# Side-chain replacements in a minibinder against 6-carboxy-5,6,7,8-tetrahydropterin synthase

The binder covered a surface of helices and loops on 6-carboxy-5,6,7,8-tetrahydropterin synthase from Acidobacteriota, where nonpolar side chains lay among charged ones. All structures and binding effects were computed, not measured, and may be mistaken.

Target sequence: MKVHGREYEIVVSVQKTFRGSHSLPARPELHGHLWEVEFSVSGPLDPSTGMVCDMLVLSDFFGPYTRELDNGNLHELPMFQQADELVSLTAKYPTCDTLAHYFLWRITPDFEKDPRFSRLRLCEITVCIWEENKSRRWGRASIRPRGT

Starting 93-residue binder: RTYEDLDRAVRRFMFHRLYEFSADEAVAYFEEYFERGGRDPFAVYYYYKVGARSRDPREVLRRADRYLAELERQGVDVEMFRRVIARLAARMN

Predicted structure:
């Protein structure tokens, strides 16, 4: 879309949360966090609605992917069960970084085959950890397509 | 049972809901889902993971291998799922 003769892209985002447990090399006991995931799509504005995509449609589409993980041990995901012998895909620890990779990988085939999103692009996924007291986001990582 | 009910049930069994039902009950839902044309490769992974505790884990493994082969013929990259399932099966021995 154009603003003062320049081209711009509108990005629409929805957020979902889940509780999940993980461990780290420096903290090997299993511990839980509240995780927030932001799913961002881009595409042309629909002049008949004034939206790139209805946020309720996006919310309903992305919801199951976080609900699948809720109240679980994130190491049980098949991506993290590849262990030390499988170095080509991911690190063995569920983190904001690797969960962002997981969600992009898990969702992309379903998103791309859905005709409702044929003119849209899944352009960014961000995973955050919230602090125990819920006063603020603590850490975050994002994954997005490389290039323009 | 409708396909939507089966899809909903299968998604509930994925990940953590495995312990809410007997392994044999969960296996039956997965198999009906696949019979009706369900082909989520994550569902195949969880099918074996729960079915390893079922009354016939070797049959579950054979079926899981067939479902992955079907997905591969449809162009789905199943290599990660195949490797992880094989690794889990080796631990059961």
């Amino acid at each position: 879309m154009k603003v003062h003769g320049r081209e711009y892209e509108i990005v629409v985002s929805v957020q979902k949360t889940f509780r999940g447990s993980h461990s780290l090399p420096a903290r090997p006991e299993l511990h839980g966090h509240l995780w927030e995931v932001e799913f961002s799509v881009s595409g042309p504005l629909d002049p008949s609605t004034g939206m790139v995509c209805d946020m309720l449609v996006l919310s309903d589409f992305f919801g199951p992917y976080t609900r699948e993980l809720d109240n679980g041990n994130l190491h049980e995901l098949p991506m993290f069960q590849q262990a030390d012998e499988l170095v080509s895909l991911t690190a063995k620890y569920p983190t904001c970084d690797t969960l962002a990779h997981y969600f992009l990988w898990r969702i992309t085939p379903d998103f791309e085959k859905d005709p409702r999103f044929s003119r849209l692009r899944l352009c960014e996924i961000t995973v955050c950890i919230w602090e125990e007291n819920k006063s603020r986001r603590w850490g975050r990582a994002s994954i997005r397509p490389r290039g323009t | 049972r409708t396909y939507e009910d089966l899809d909903r049930a299968v998604r509930r069994f994925m990940f953590h809901r495995l312990y809410e039902f007997s392994a044999d009950e969960a296996v039956a839902y997965f198999e009906e889902y696949f019979e009706r044309g369900g082909r989520d490769p994550f569902a195949v992974y969880y099918y074996y993971k729960v079915g390893a505790r079922s009354r016939d884990p070797r049959e579950v493994l054979r079926r899981a291998d067939r479902y992955l082969a079907e997905l591969e013929r449809q162009g789905v990259d199943v290599e990660m799922f195949r490797r992880v399932i094989a690794r889990l099966a080796a631990r059961m021995n």

Each step modified the working design, the best one so far, and its replacements were carried forward only where stated.

## The Gln81–Gln82 loop

M14S+V84T changed binder Met14, which grazed target Glu68 and Arg106, and binder Val84, which rested on target Gln81 and Gln82. The pair yielded a looser predicted binder. No reliable pose emerged; lost nonpolar surface at either position may have contributed.

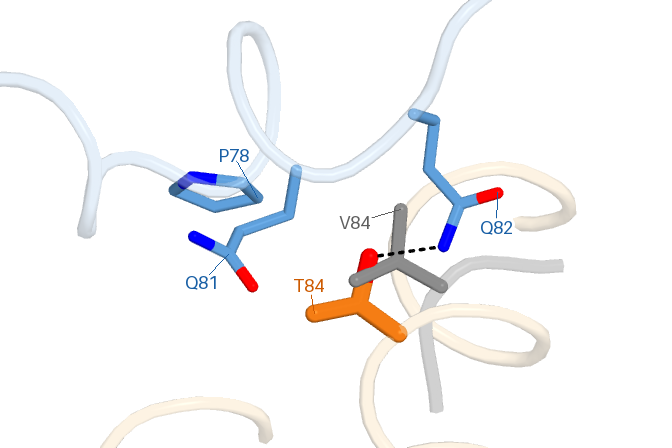
V84T is shown with the old side chain gray, the new one orange, and target Pro78, Gln81 and Gln82 blue. Here and below, any dashes link polar atoms that lie close in one sampled model; the text follows the consensus of the predictions, so the two can differ.

Y46E+R83I+L88I altered residues that brushed target Glu76–Pro78, Gln82 and Leu86, and Gln81, respectively. The variant's modelled engagement faded. It could not be placed with confidence, and such light contacts did not explain the loss.

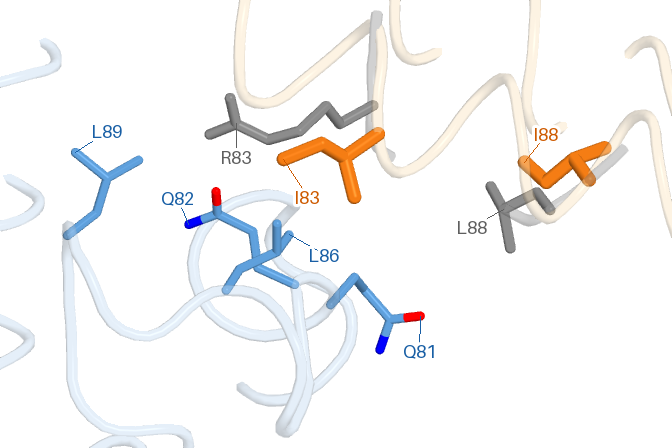
R83I+L88I is overlaid on the earlier pose beside target Gln81, Gln82 and Leu86.

M80Y+R87Y replaced binder Met80, lying against target Pro78 and Gln82, and binder Arg87, skimming target Gln81–Ala83. With both in place, predicted binding was stronger, and they were kept. Binder Tyr80 hydrogen-bonded to the target backbone at Pro78 and Met79 and reached Leu86 and Trp105, while binder Tyr87 covered target Gln81–Ala83. Either ring may have helped by burying more surface.

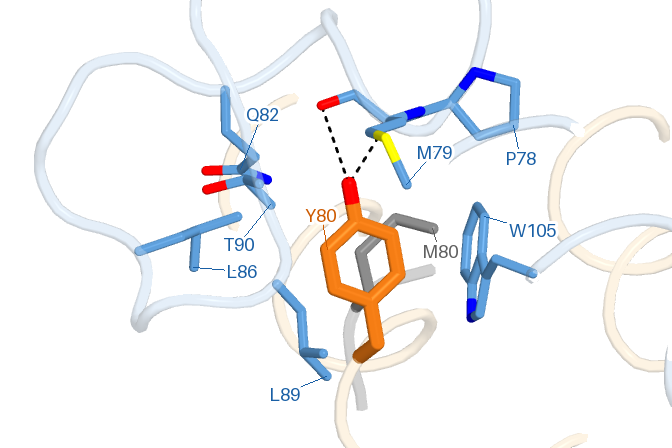
M80Y is shown among target Pro78, Met79, Leu86 and Trp105.

## Glu68, Glu76 and Arg106

F15D+R17L changed binder loop residues Phe15, which leaned on target Glu68, and Arg17, which had no lasting partner. Predicted binding went down sharply. No dependable pose was found, but aspartate would plausibly repel the target glutamate.

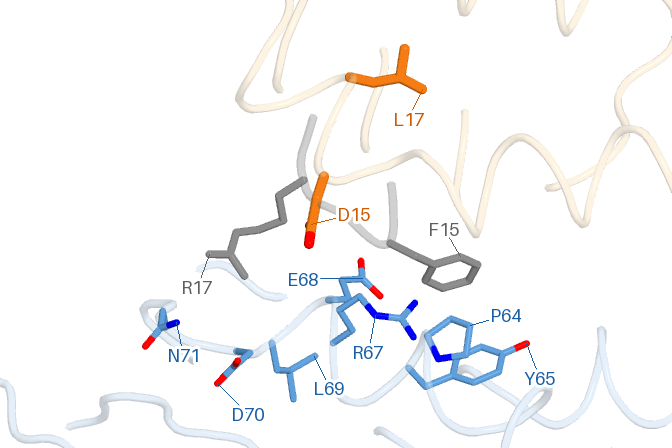
F15D+R17L is overlaid on the earlier pose near target Arg67, Glu68 and Leu69.

Y45E+R91T replaced binder Tyr45, which hydrogen-bonded to the target's Glu76 backbone and touched Pro78 and Gln81, and binder Arg91, which grazed that glutamine. Computed binding dropped steeply. The pose was unresolved; losing the ring and adding negative charge near target Glu76 was a likely cause.

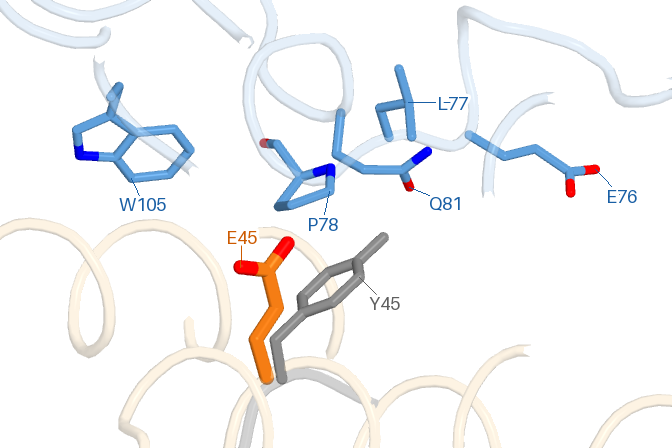
Y45E is superimposed on the earlier pose beside target Glu76, Pro78 and Gln81.

F15L+F42P exchanged two binder phenylalanines, the first against target Glu68 and the second against Pro78, Trp105 and Arg106. The model indicated a greatly weakened interface, with no settled pose. Proline may have distorted the binder's third helix while removing a broad contact.

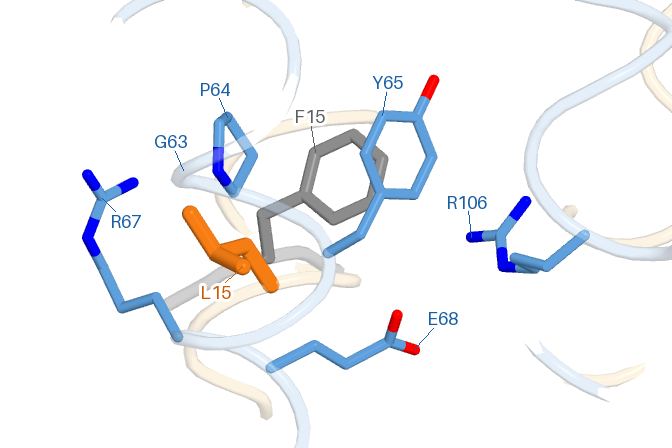
F15L is overlaid on the earlier pose near target Arg67, Glu68 and Arg106.

D40E+V84R altered binder Asp40, then only brushing target Arg106, and binder Val84, which met target Gln82 through packing and a backbone hydrogen bond. This yielded a far looser predicted binder. Its placement was uncertain, though arginine may have been too large for the valine's space.

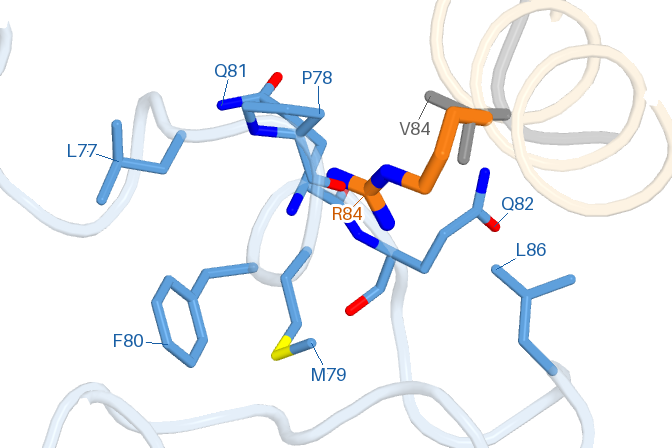
V84R is superimposed on the earlier pose beside target Pro78, Gln81 and Gln82.

F15H+R17N changed binder Phe15, still on target Glu68, and the unengaged binder Arg17. Modelled engagement intensified, and the pair entered the working design. Binder His15 contacted target Glu68, Leu69, Gly72, Asn73 and Leu77, hydrogen-bonding to the Asn73 backbone, while binder Asn17 found no steady partner. A ring able to both pack and hydrogen-bond probably suited this exposed backbone, although neither replacement was tested alone.

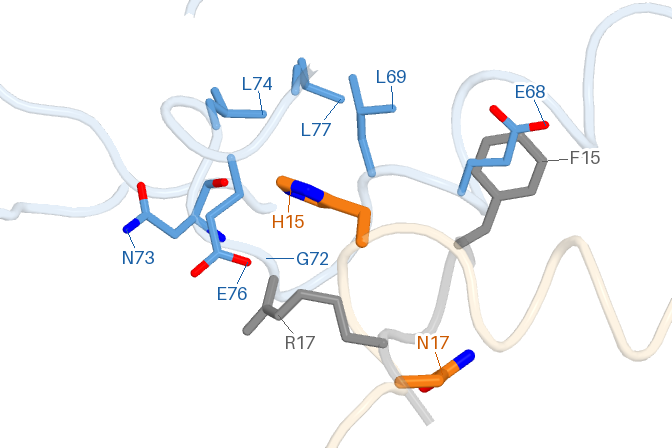
F15H+R17N is shown near target Glu68, Gly72 and Asn73, with the old binder laid onto the new pose.

## The Pro78–Trp105 patch and its rim

H15Y+F42W+Y80M replaced that histidine, along with binder Phe42 and Tyr80, which both touched target Pro78 and Trp105. Predicted binding was much weaker than for the working design, and no clear pose remained. Crowding by the larger rings or loss of hydrogen bonds to the target backbone could have been responsible.

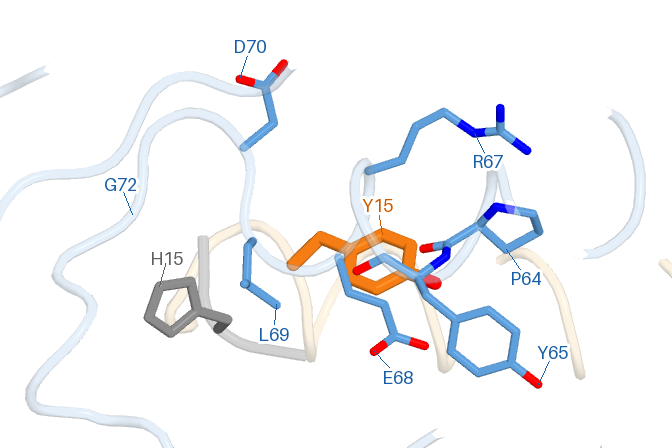
H15Y is overlaid on the earlier pose beside target Glu68, Leu69 and Gly72.

F42M+Y80L+F81Y changed three binder aromatics, all resting on target Pro78 and Trp105. Predicted binding went up, and all three replacements were retained. Binder Met42 contacted target Pro78, Tyr102 and Arg106; binder Leu80 met target Pro78, Met79, Leu89 and Trp105; and binder Tyr81 kept its predecessor's partners. Binder His15 also gained hydrogen bonds to the target backbone at Arg67 and Glu68. The slimmer side chains may have fitted well enough to offset the hydrogen bond lost at position 80.

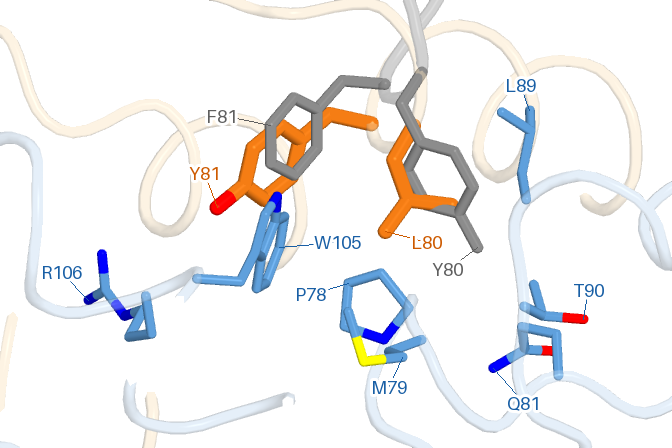
Y80L+F81Y is shown against target Pro78, Met79, Leu89 and Trp105.

H15R+E20D+Y48F replaced binder His15, bonded to target Arg67 and Glu68, and two residues without persistent target contacts. Computed binding rose, and the set was carried forward. Binder Arg15 only skimmed those partners, Asp20 and Phe48 stayed unengaged, and binder His16 now touched target Gly72. These contacts did not readily explain the gain.

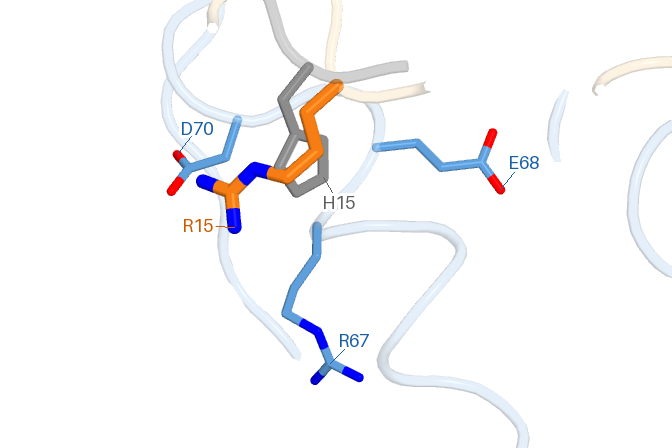
H15R is shown beside target Arg67, Glu68 and Asp70.

N17S+M42F+E79R changed binder Asn17, by then on target Asn71; Met42, on target Pro78, Tyr102, Trp105 and Arg106; and Glu79, grazing target Leu89. The modelled interface weakened greatly. Binder Phe42 gained target Glu68 and Leu77 but lost Trp105, binder Ser17 and Arg79 held no steady contacts, and binder His16 left target Gly72. Since phenylalanine had served earlier designs, any penalty from it probably depended on its neighbours.

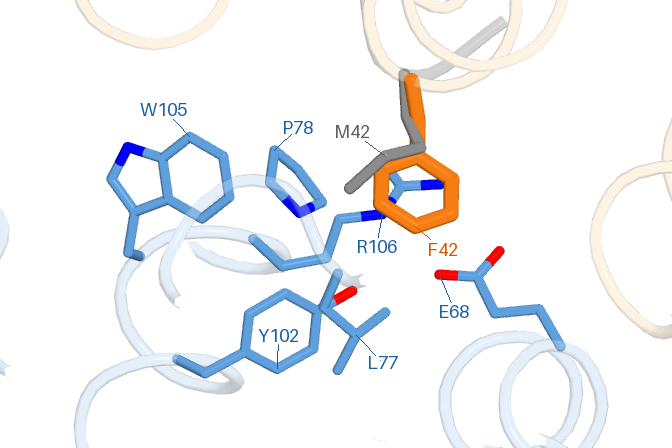
M42F is shown among target Pro78, Tyr102, Trp105 and Arg106.

M42I+L80I altered two binder residues that shared target Pro78 and Trp105. It yielded a much looser predicted binder. Binder Ile80 kept the leucine's partners, whereas binder Ile42 lost target Tyr102 and Trp105, suggesting that the short, branched side chain lacked methionine's reach.

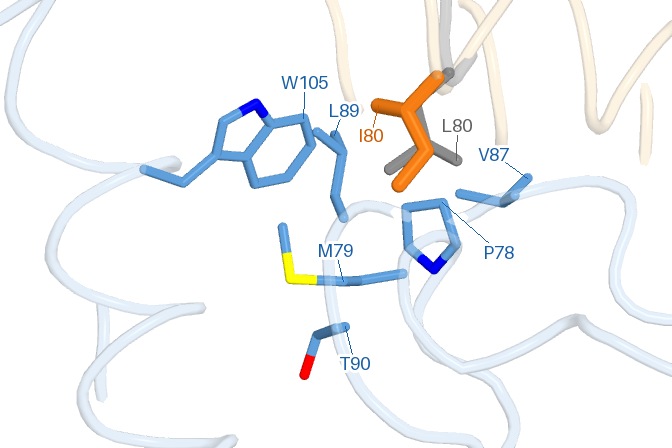
L80I is shown against target Pro78, Met79, Leu89 and Trp105.

R15E+L80R+V84L replaced binder Arg15, lightly touching target Arg67 and Glu68; Leu80, on the target's nonpolar patch; and Val84, on target Pro78 and Gln81. Expected engagement faded sharply, leaving no trustworthy pose. Burying arginine in the patch and placing an acid near target Glu68 were both plausible costs.

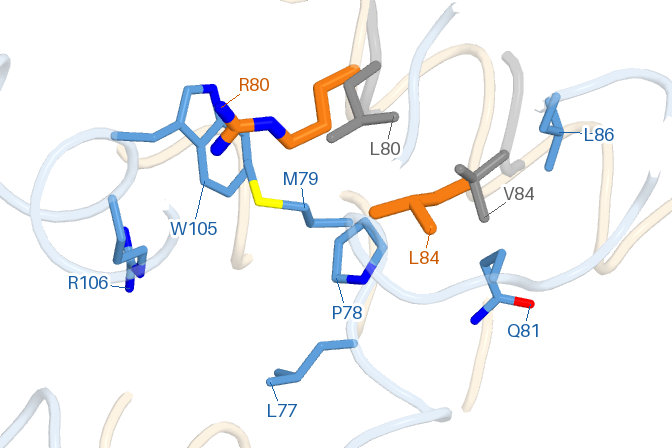
L80R+V84L is overlaid on the earlier pose near target Pro78, Gln81 and Trp105.

E79R+Y81K changed binder Glu79, at the edge of target Leu89, and binder Tyr81, against target Pro78 and Trp105. With these in place, predicted binding was far weaker. The pose was uncertain, but lysine probably substituted poorly for a ring on this nonpolar surface. E79R, present in an earlier loss too, could also have contributed.

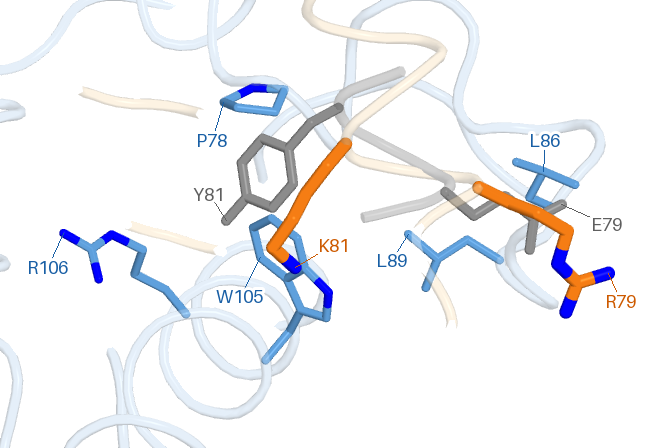
E79R+Y81K is shown with target Pro78, Leu89 and Trp105.

N17Q+L80F enlarged binder Asn17, on target Asn71, and binder Leu80, on target Pro78, Met79, Leu89 and Trp105. Predicted binding went down steeply. Binder Phe80 kept those partners and binder Gln17 moved to target Glu76, while binder Tyr81 lost target Pro78 and binder His16 lost target Gly72. Added bulk at either site may have displaced neighbouring side chains.

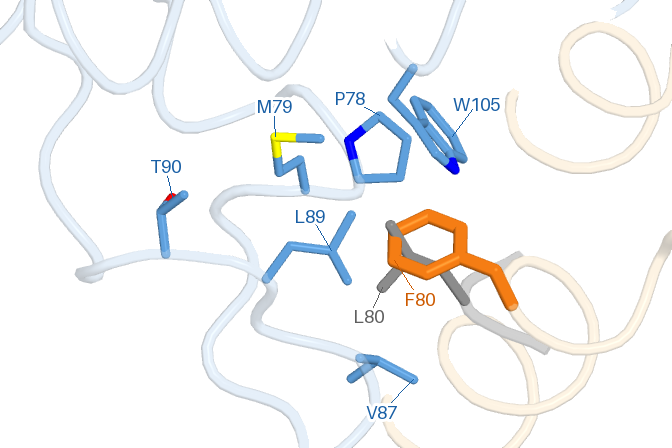
L80F is shown among target Pro78, Met79, Leu89 and Trp105.

L80Y+Y81F+Y87R altered binder Leu80 and Tyr81, both on target Pro78 and Trp105, and binder Tyr87, on target Ala83, Glu85 and Leu86. Computed binding dropped greatly, with no reliable pose. Binder Tyr80 and Phe81 had coexisted earlier, so the cause may have been the loss of Tyr87 or a poorer fit alongside Met42.

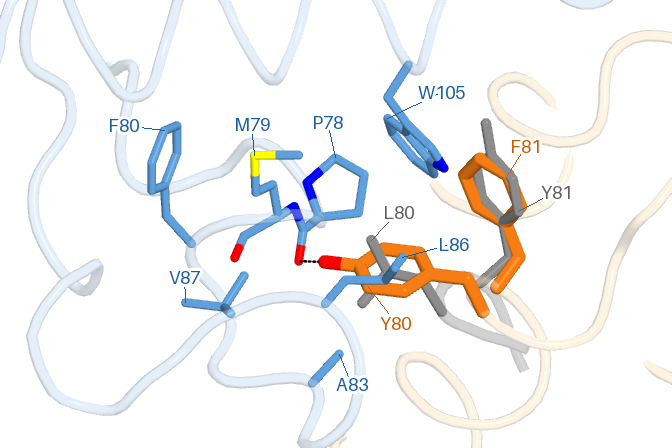
L80Y+Y81F is superimposed on the earlier pose near target Pro78, Met79 and Trp105.

## The whole interface

The best design carried F15R+R17N+E20D+F42M+Y48F+M80L+F81Y+R87Y. It was predicted to bind far better than the start, with a confidently modelled interface.

Final sequence: RTYEDLDRAVRRFMRHNLYDFSADEAVAYFEEYFERGGRDPMAVYYYFKVGARSRDPREVLRRADRYLAELERQGVDVELYRRVIAYLAARMN

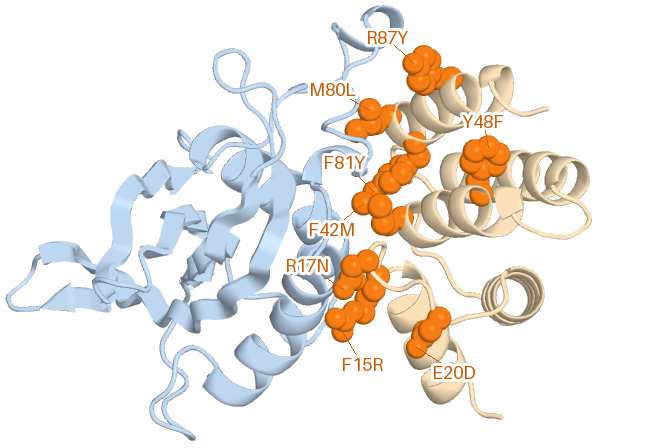
The final complex is shown with the target pale blue, the binder pale orange, and side chains differing from the start as orange spheres.

The predictions favored nonpolar packing around target Pro78 and Trp105, supplied by a flexible methionine at binder position 42, leucine at 80 and an aromatic ring at 81. Beside these, binder Tyr45 bonded to the target's Glu76 backbone, the small binder Val84 fitted against target Pro78 and Gln81, and binder Tyr87 covered target Ala83, Glu85 and Leu86. At the rim, binder Arg11, Asp40, Lys49 and Arg91 formed salt bridges with target Glu68, Arg106, Glu76 and Glu85, respectively. Histidine or arginine suited binder position 15, with asparagine at 17.

The predictions disfavored variants with acids at binder positions 15 or 45, positive charges at 80, 81 or 84, or proline, isoleucine or tryptophan at 42. Once Met42 and Tyr81 were present, variants with a ring at 80 also fared poorly. Because every step combined replacements, these single-position preferences remained inferences.